The starting design was a nanobody (VHH) set against a DUF3785 domain-containing protein from Clostridium. Its structures were all modelled, so every effect on binding described here is a prediction rather than a measurement.

The target sequence, possibly one domain of the protein: MIYKFKFEDKEYTLEEENLEYFANDENEELQEFDTEKVLELLSNSNEAEFQNAYYESCCSNCRAGKEEKKKVFDFLEFYFYAYGKNNKFITSSIDNQYDKKSFTRLNREGIVDKSYLVTVIVCKNCGMYSIEVEEFEL

The starting nanobody: QVQLVESGGGLVQPGGRLRLSCAASGFKSNNFPMQWYRQSPGTERELVAAILGSGSFIDYGDSVKGRFTISRDNAKTTVYLEMNSLKPEDTATYYCSAYKQKEHYWGRGTQVTVSS

A model of the two together, with the target as the first chain:
Amino acid sequence: MIYKFKFEDKEYTLEEENLEYFANDENEELQEFDTEKVLELLSNSNEAEFQNAYYESCCSNCRAGKEEKKKVFDFLEFYFYAYGKNNKFITSSIDNQYDKKSFTRLNREGIVDKSYLVTVIVCKNCGMYSIEVEEFEL
Amino acid sequence: QVQLVESGGGLVQPGGRLRLSCAASGFKSNNFPMQWYRQSPGTERELVAAILGSGSFIDYGDSVKGRFTISRDNAKTTVYLEMNSLKPEDTATYYCSAYKQKEHYWGRGTQVTVSS
């Protein structure tokens, strides 16, 4: 699966080959939720809006900004929710399956029991990206 | 220095309305998750509303859905909570929260009291 987007006239391609890491929640791991699922959700949604983000460590792949001795380094970020039941992925805030019902609505209906914040982090220079999944109590 | 400052709380009669604001400063970007929580003495903090940077991913606590509206103005790095049809059970300290790079940042809170 491949996902492409533009930011400030530069095209970024997210695919298996340029993933740096996928970090699932260590205690409440979301099963059936991997990089391929994230790329599928992004590709099927028109709601992804990446924004500038600034980190204290450089990109591990290209190290852009390190030679200039910068103190903050340029990335892009996009946040969305993933919803699970019994530690398995059910749906997401960027998934159209449930007519964009909120977590609290889906939880009341017994469809999901846990929410996760998903963070997609992209190096602005080389396009290497990472995905972080963390339980996020709504 | 990162800072979250809530304003707009006060005393209001049942059925009344209030608008809370949370101004964020010291952040280098403005696309991070932001939330409103509330807490009454002796209770656990509860979610009131949550909004992501795009403004499209909004969630409400069941007790406020249909009465409260969260919104954000990214140019000012400010999030709002419009509270309508207020009830005595909405009485609480309301806290603004931002989540960025695995850290929660909290405001000092603003008191909302709904009583006759």
């Amino acid at each position: 699966m491949i996902y492409k987007f533009k930011f400030e006239d530069k095209e970024y391609t997210l695919e298996e080959e340029n993933l740096e890491y996928f970090a699932n929640d260590e205690n409440e791991e979301l099963q059936e939720f991997d990089t391929e699922k994230v790329l599928e959700l992004l590709s099927n949604s028109n709601e992804a809006e990446f924004q500038n983000a600034y980190y204290e460590s450089c990109c591990s792949n290209c190290r852009a900004g390190k030679e200039e001795k910068k103190k903050v380094f340029d990335f892009l970020e996009f946040y969305f929710y993933a919803y699970g039941k019994n530690n398995k992925f059910i749906t997401s805030s960027i998934d159209n399956q449930y007519d964009k019902k909120s977590f609290t609505r889906l939880n009341r209906e017994g469809i999901v029991d846990k929410s996760y914040l998903v963070t997609v982090i992209v190096c602005k220079n080389c396009g290497m990206y990472s995905i972080e999944v963390e339980e996020f109590e709504l | 220095q990162v800072q979250l400052v809530e304003s707009g709380g006060g005393l209001v009669q049942p059925g009344g309305r209030l608008r809370l604001s949370c101004a964020a400063s010291g952040f280098k970007s403005n696309n991070f998750p932001m939330q409103w929580y509330r807490q009454s003495p002796g209770t656990e903090r509860e979610l009131v509303a949550a909004i992501l940077g795009s403004g499209s991913f909004i969630d409400y606590g069941d007790s406020v859905k249909g009465r409260f509206t969260i919104s954000r103005d990214n140019a000012k790095t400010t999030v709002y909570l419009e509270m309508n049809s207020l009830k005595p059970e909405d009485t609480a300290t309301y806290y603004c929260s931002a989540y960025k790079q695995k850290e929660h940042y909290w405001g000092r809170g603003t008191q909302v009291t709904v009583s006759s």

Residues are numbered sequentially along each chain, with no antibody numbering scheme. In the nanobody's CDR1, Asn31 rested on target Gln51, Pro33 on Tyr79 and Leu117, and Gln35 on Phe136. In CDR2, Leu52 covered target Tyr79, Phe80 and Tyr81, Phe57 lay against Glu47, Phe78, Ser93 and Ile94, and Asp59 hydrogen-bonded to Phe103 and Thr104. CDR3's Tyr99 met target Leu117, Glu134 and Phe136. From the framework, Tyr37 and Leu47 held the target's C-terminal end, and the backbone of Tyr60 bonded to target Thr104.

Each round made replacements in the best nanobody so far, the reference, and was compared with it.

## Round 1: Asp59

Asp59→Asn, in CDR2, was predicted to impair binding. Aspartate had touched target Ser102 and hydrogen-bonded to the Thr104 side chain and the backbone of Phe103 and Thr104. Asparagine kept only the Phe103 bond and leaned on Leu138. A carboxylate probably suits this helical spot because it accepts hydrogen bonds with either oxygen, whereas an amide turns one of them into a donor group.

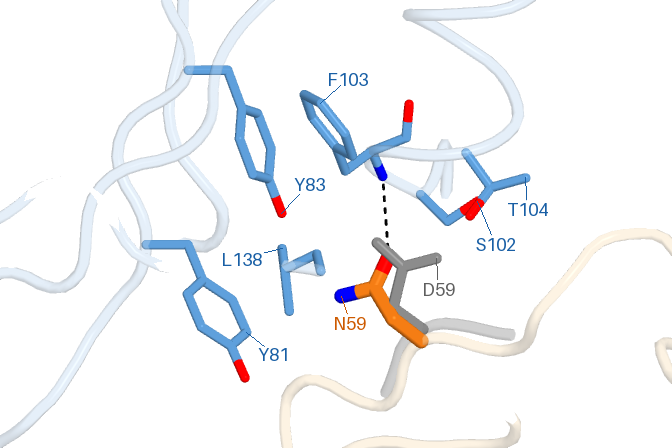
Asp59→Asn near target Ser102, Phe103 and Thr104, with the old side chain gray, the new one orange and the target's residues blue. Only one of the repeated predictions is pictured each time, with dashes for its possible hydrogen bonds; the text goes by what most predictions agree on, which may be fewer bonds.

## Round 2: Lys28

With Lys28→Arg, in CDR1, computed binding stayed about the same. Lysine had only grazed target Tyr54 and Val72, and arginine settled more fully against them. Exchanging one long, positive side chain for another apparently offered this surface little, and the starting design remained the reference.

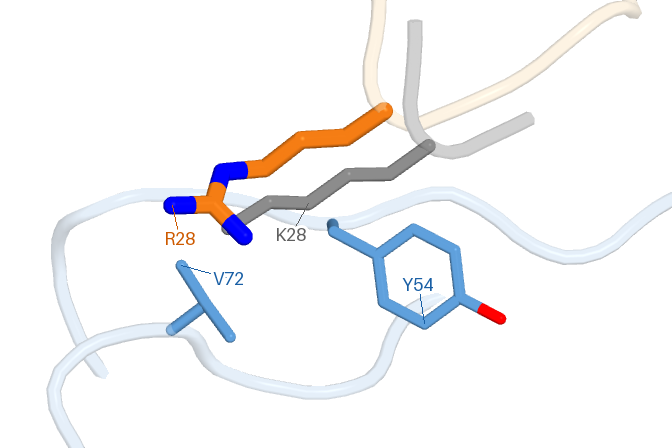
Lys28→Arg beside target Tyr54 and Val72.

## Round 3: Lys28

The Lys28→Leu design scored far above the reference. Where lysine had skimmed target Tyr54 and Val72, leucine nestled against Tyr54, Tyr55 and Glu56. Binder Ser29 also gained a hydrogen bond to the Tyr54 backbone, and binder Lys100 a salt bridge with Glu77. A compact, nonpolar side chain probably fitted the tyrosines better and helped seat the loop. Leu28 was carried forward.

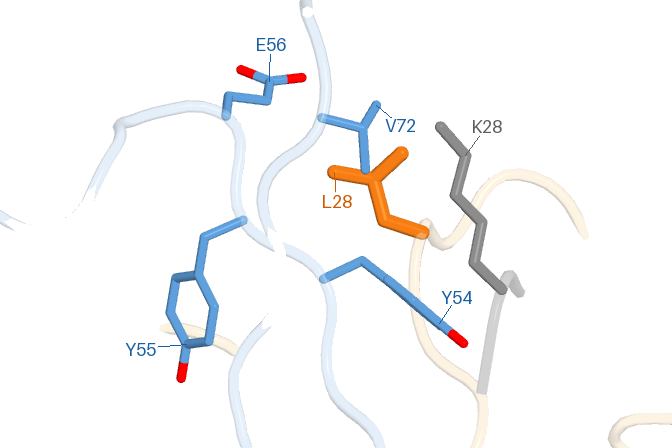
Lys28→Leu among target Tyr54, Tyr55, Glu56 and Val72.

## Round 4: Leu52 and Tyr99

Leu52→Tyr in CDR2, together with Tyr99→Ile in CDR3, made predicted binding much weaker. The new tyrosine kept target Phe80 and Tyr81 but traded Tyr79 for Phe78. Isoleucine retained Leu117 and Phe136 without the old hydrogen bond to Glu134. The whole nanobody shifted, drawing its Leu28 off target Tyr55 and Glu56 and breaking Ser29's backbone bond. The larger ring at 52 may have forced that move, though the replacements were not tested separately.

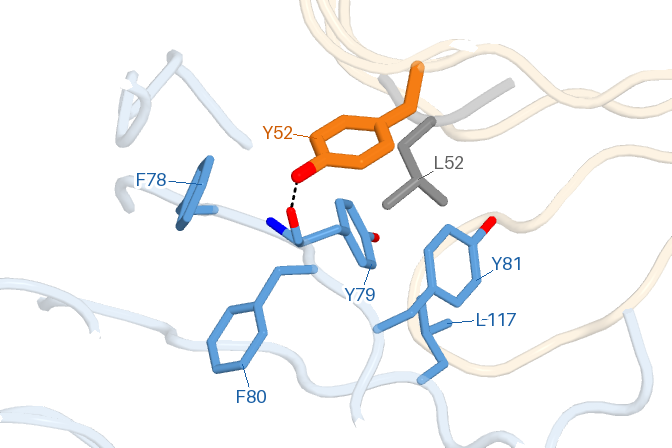
Leu52→Tyr beside target Phe78, Tyr79, Phe80 and Tyr81.

## Round 5: Phe57 and Tyr99

The design with Phe57→Tyr and Tyr99→Trp underperformed in silico. Tyr57 kept target Tyr81 and Ser93, left Glu47, Phe78 and Ile94, and hydrogen-bonded to Tyr83 and the Phe103 backbone. Binder Asp59 lost its own bond to Phe103, although it gained one to Ser102, and binder Tyr60 let go of Thr104. Trp99 stayed on Leu117 and Phe136 but lost Glu134. The added hydroxyl may have competed with an existing network, but either replacement could have been responsible.

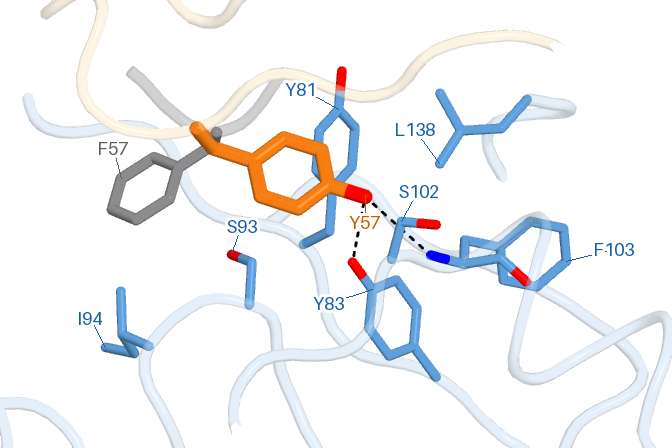
Phe57→Tyr near target Tyr81, Tyr83, Ser93 and Phe103.

## Round 6: Ser29

Ser29→Asn, in CDR1, left predicted binding essentially unchanged. Asparagine preserved serine's hydrogen bond to the backbone of target Tyr54 and added contact with Ala53 and Tyr54. The bond seemed to matter more than the extra surface. The reference kept its serine.

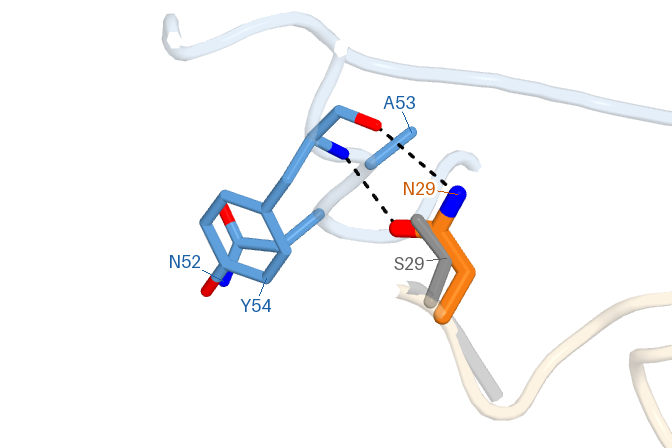
Ser29→Asn alongside target Asn52, Ala53 and Tyr54.

## Round 7: Leu52

Computed binding fell sharply with Leu52→Arg. Leucine had lain across target Tyr79, Phe80 and Tyr81; with arginine, the nanobody could not be placed reliably, so there were no new contacts to interpret. A long, charged side chain is presumably hard to bury against this aromatic strand.

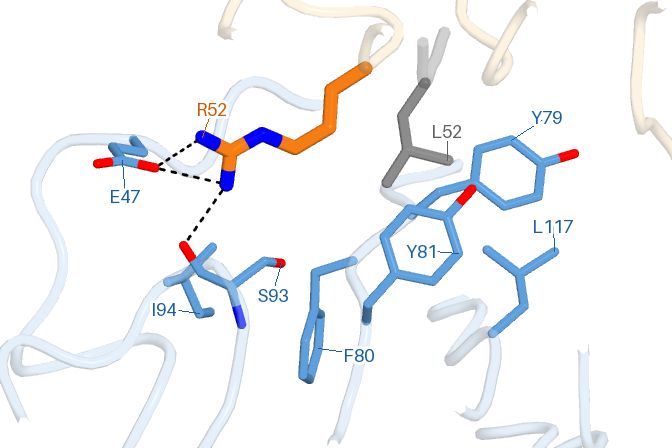
Leu52→Arg with target Tyr79, Phe80 and Tyr81.

## Round 8: Lys100 and Lys102

Lys100→Glu and Lys102→Arg, both in CDR3, gave a design that outperformed the reference in silico. Position 100 gave up its salt bridge with target Glu77 and found no lasting partner. Position 102 moved from touching Glu134 to lying against Glu132 in a salt bridge. Binder Gln101 gained a hydrogen bond to the Tyr54 backbone and binder Asp59 one to Ser102, while binder Phe57 left Glu47, Phe78 and Ile94.

Arginine's broad, positive tip is a plausible match for this acidic strand, but the gain belonged to the pair. Both replacements were carried forward alongside Leu28.

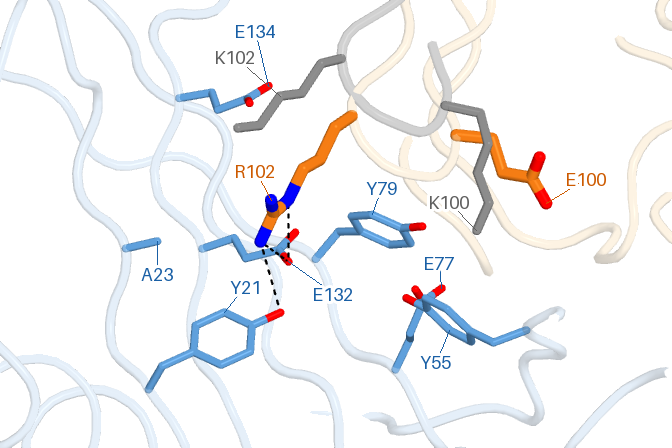
Lys100→Glu and Lys102→Arg near target Glu77, Glu132 and Glu134.

## Round 9: Leu28 and Arg102

Combining Leu28→Ile with Arg102→Gly was predicted to impair binding severely. Isoleucine still met target Tyr54 and Tyr55 but missed Glu56. Glycine, having no side chain, forfeited the Glu132 salt bridge and merely brushed Glu134. The altered branching, the missing charge or a more flexible CDR3 could each have contributed.

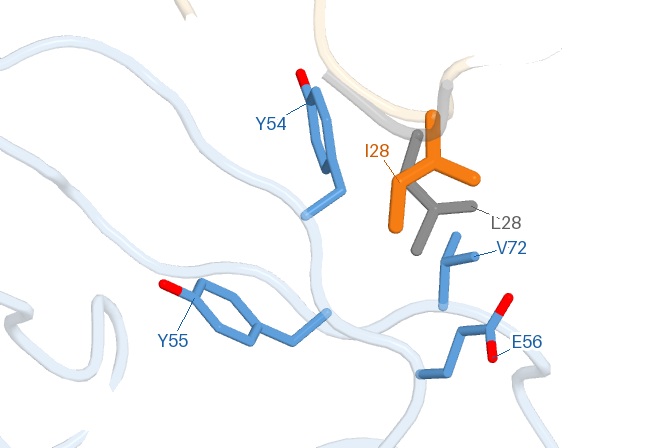
Leu28→Ile among target Tyr54, Tyr55, Glu56 and Val72.

## Round 10: Ser29

Ser29→Val scored far below the reference. Valine touched target Ala53 and Tyr54, but the hydrogen bond to the Tyr54 backbone disappeared, and neighbouring binder Leu28 slipped off Tyr55. Asparagine had touched the same residues while keeping that bond, at no predicted cost. The comparison suggested that this strand needs a polar partner at 29.

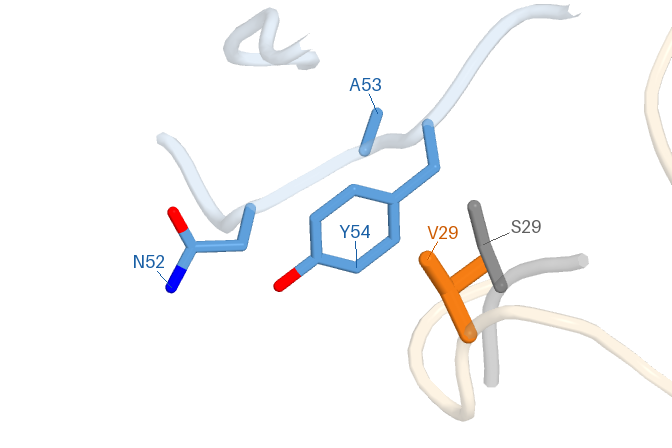
Ser29→Val alongside target Asn52, Ala53 and Tyr54.

## Round 11: Leu28 and Ser29

Predicted binding was far weaker with Leu28→Phe and Ser29→Ile. Phenylalanine left target Tyr54 and Tyr55, lying instead against Glu56 and Val72. Isoleucine touched Tyr54 but could not replace serine's hydrogen bond, and binder Gln101 also lost hold of the tyrosines. The result echoed valine at 29, so the ring at 28 could not be blamed on its own.

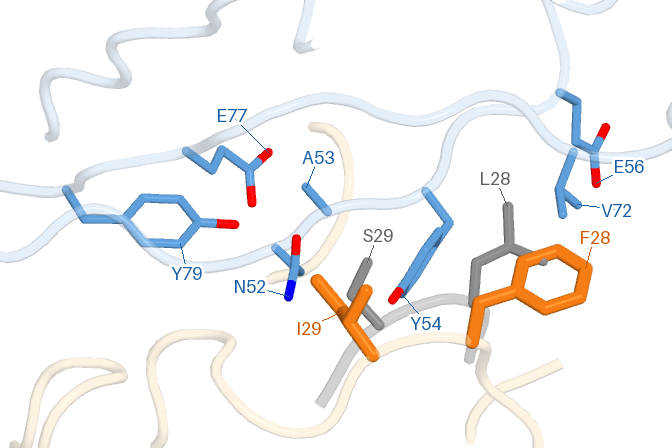
Leu28→Phe and Ser29→Ile near target Tyr54, Glu56 and Val72.

## Round 12: Leu28 and Asp59

Leu28→Trp with Asp59→Asn sent computed binding down steeply. Like phenylalanine, tryptophan abandoned the target's tyrosines for Glu56 and Val72, and binder Ser29 lost its bond to Tyr54. Asn59 still bonded to the Phe103 backbone and the Thr104 side chain, but no longer to Ser102 or the Thr104 backbone. Asparagine alone had been unfavorable on the starting design, and a bulky ring in CDR1 probably added to the cost.

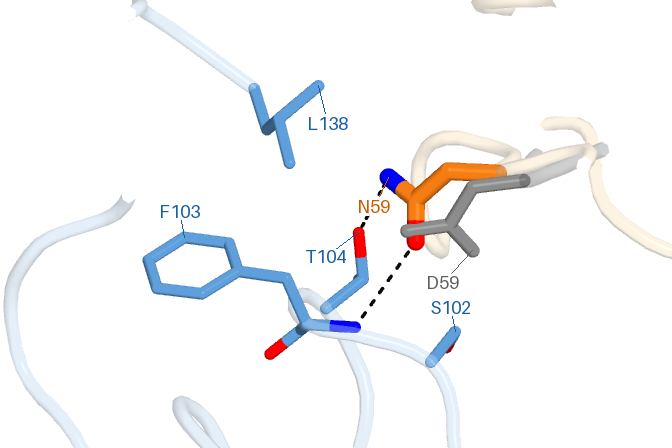
Asp59→Asn beside target Ser102, Phe103, Thr104 and Leu138.

## Round 13: Ser29 and Pro33

The CDR1 pair Ser29→Phe and Pro33→Ile underperformed badly in silico. No dependable binding arrangement emerged, so contacts could not explain the result. The replacements removed the hydroxyl that had bonded to target Tyr54 and the rigid proline that had rested on Tyr79 and Leu117. Either loss might have unsettled the loop.

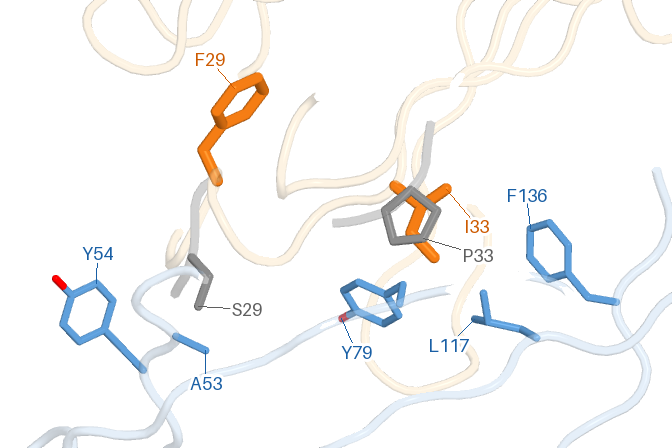
Ser29→Phe and Pro33→Ile with target Tyr54, Tyr79 and Leu117.

## Round 14: Ser29

Ser29→Asn, now on the background containing Glu100 and Arg102, scored about level with the reference. Asparagine again took over serine's bond to the target Tyr54 backbone while touching Ala53 and Tyr54. That reinforced the case for a small hydrogen-bonding residue here, and serine stayed.

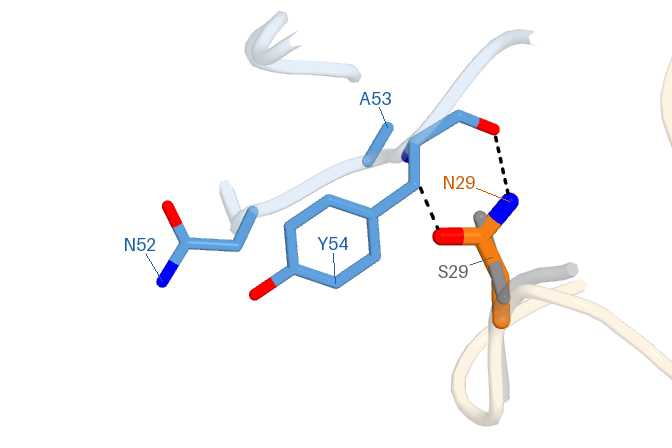
Ser29→Asn next to target Asn52, Ala53 and Tyr54.

## Round 15: Leu52 and Asp59

Together, Leu52→Ser and Asp59→Gln were predicted to weaken binding greatly. Serine made no persistent contact where leucine had covered target Tyr79, Phe80 and Tyr81. Glutamine touched Ser102 but, of aspartate's hydrogen bonds, kept only that to Phe103. Binder Ser29 and Tyr60 lost their bonds too. Serine was probably too small and glutamine a poor copy of the carboxylate, though their shares were unresolved.

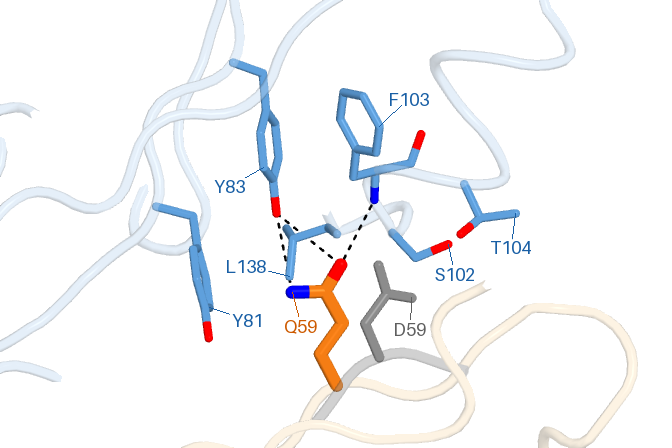
Asp59→Gln near target Ser102, Phe103 and Thr104.

## Round 16: Asn31 and Asp59

Computed binding dropped a long way with Asn31→Pro and Asp59→Gly. Proline rested on target Gln51 as asparagine had, but glycine retained none of aspartate's hold on Ser102, Phe103 and Thr104. Binder Tyr60 lost Thr104, and binder Leu28 lost Tyr55. The emptied site at 59 was the more visible damage, although proline may also have strained CDR1.

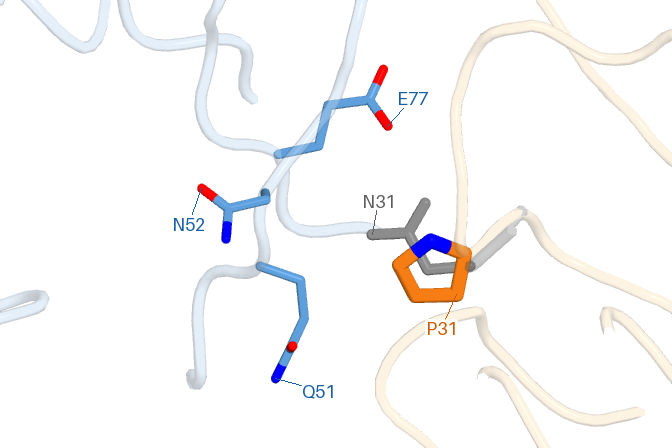
Asn31→Pro near target Gln51, Asn52 and Glu77.

## Round 17: Leu28 and Arg102

The Leu28→Asn and Arg102→Lys design scored below the reference. Asparagine touched target Tyr54 and Val72 and hydrogen-bonded to Glu56, but lost Tyr55. Lysine preserved the Glu132 salt bridge and also touched Glu134. With that charge pairing intact, the loss of leucine's nonpolar fit seemed the likelier cause, though it was not isolated.

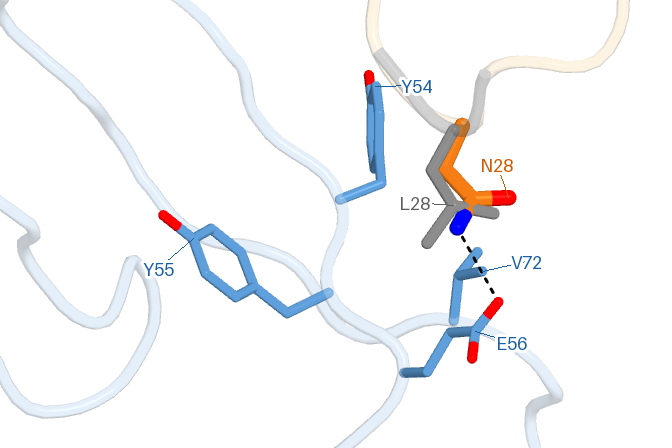
Leu28→Asn among target Tyr54, Tyr55, Glu56 and Val72.

## Round 18: Gln35 and Tyr99

Gln35→Asn with Tyr99→Asn made little difference to predicted binding. The shorter Asn35 only skimmed target Phe136, Tyr81 and Leu138. Asn99 kept Leu117 and Phe136 but lost tyrosine's hydrogen bond to Glu134, which binder His104 picked up, while binder Phe32 reached Tyr79. Neighbours may have compensated, suggesting that Tyr99 was not indispensable. Neither replacement was kept.

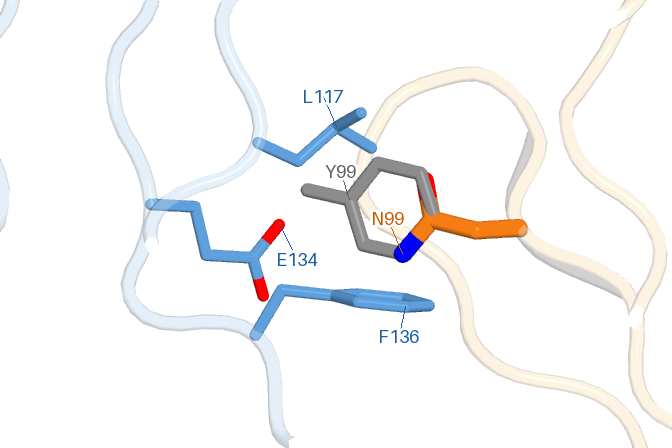
Tyr99→Asn beside target Leu117, Glu134 and Phe136.

## The resulting design

The best design was that of round 8, carrying Lys28→Leu, Lys100→Glu and Lys102→Arg. Its predicted binding was far stronger than the starting design's, and its interface was modelled with confidence.

Its sequence: QVQLVESGGGLVQPGGRLRLSCAASGFLSNNFPMQWYRQSPGTERELVAAILGSGSFIDYGDSVKGRFTISRDNAKTTVYLEMNSLKPEDTATYYCSAYEQREHYWGRGTQVTVSS

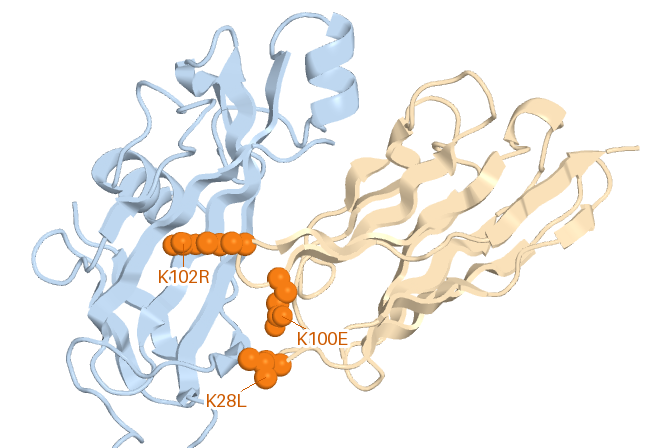
The final complex, with the target pale blue, the binder pale orange and the side chains that differ from the start as orange spheres.

## What the target asks of a binder

The predictions favored leucine at binder position 28, against target Tyr54, Tyr55 and Glu56, with serine or asparagine at 29 bonding to the Tyr54 backbone. They favored leucine at 52, across the target's aromatic strand, and aspartate at 59, facing Ser102, Phe103 and Thr104. A positive residue at 102 suited target Glu132, although arginine's benefit was seen only together with Glu100.

Around these positions, the model retained Pro33 on target Tyr79 and Leu117 and Phe57 on Tyr81 and Ser93, with framework salt bridges from Arg45 to target Glu137 and from Asp62 to target Arg108. Binder positions 35 and 99 tolerated asparagine as a pair.

The clearest things to avoid were a long, positive side chain at 28 or 52, a nonpolar one at 29, and an amide in place of the carboxylate at 59. Large rings at 28, and tyrosine or serine at 52, also looked unfavorable, but only in combination with other replacements. Overall, the predictions favored compact nonpolar side chains against the target's aromatic residues and well-matched polar groups against its exposed backbone.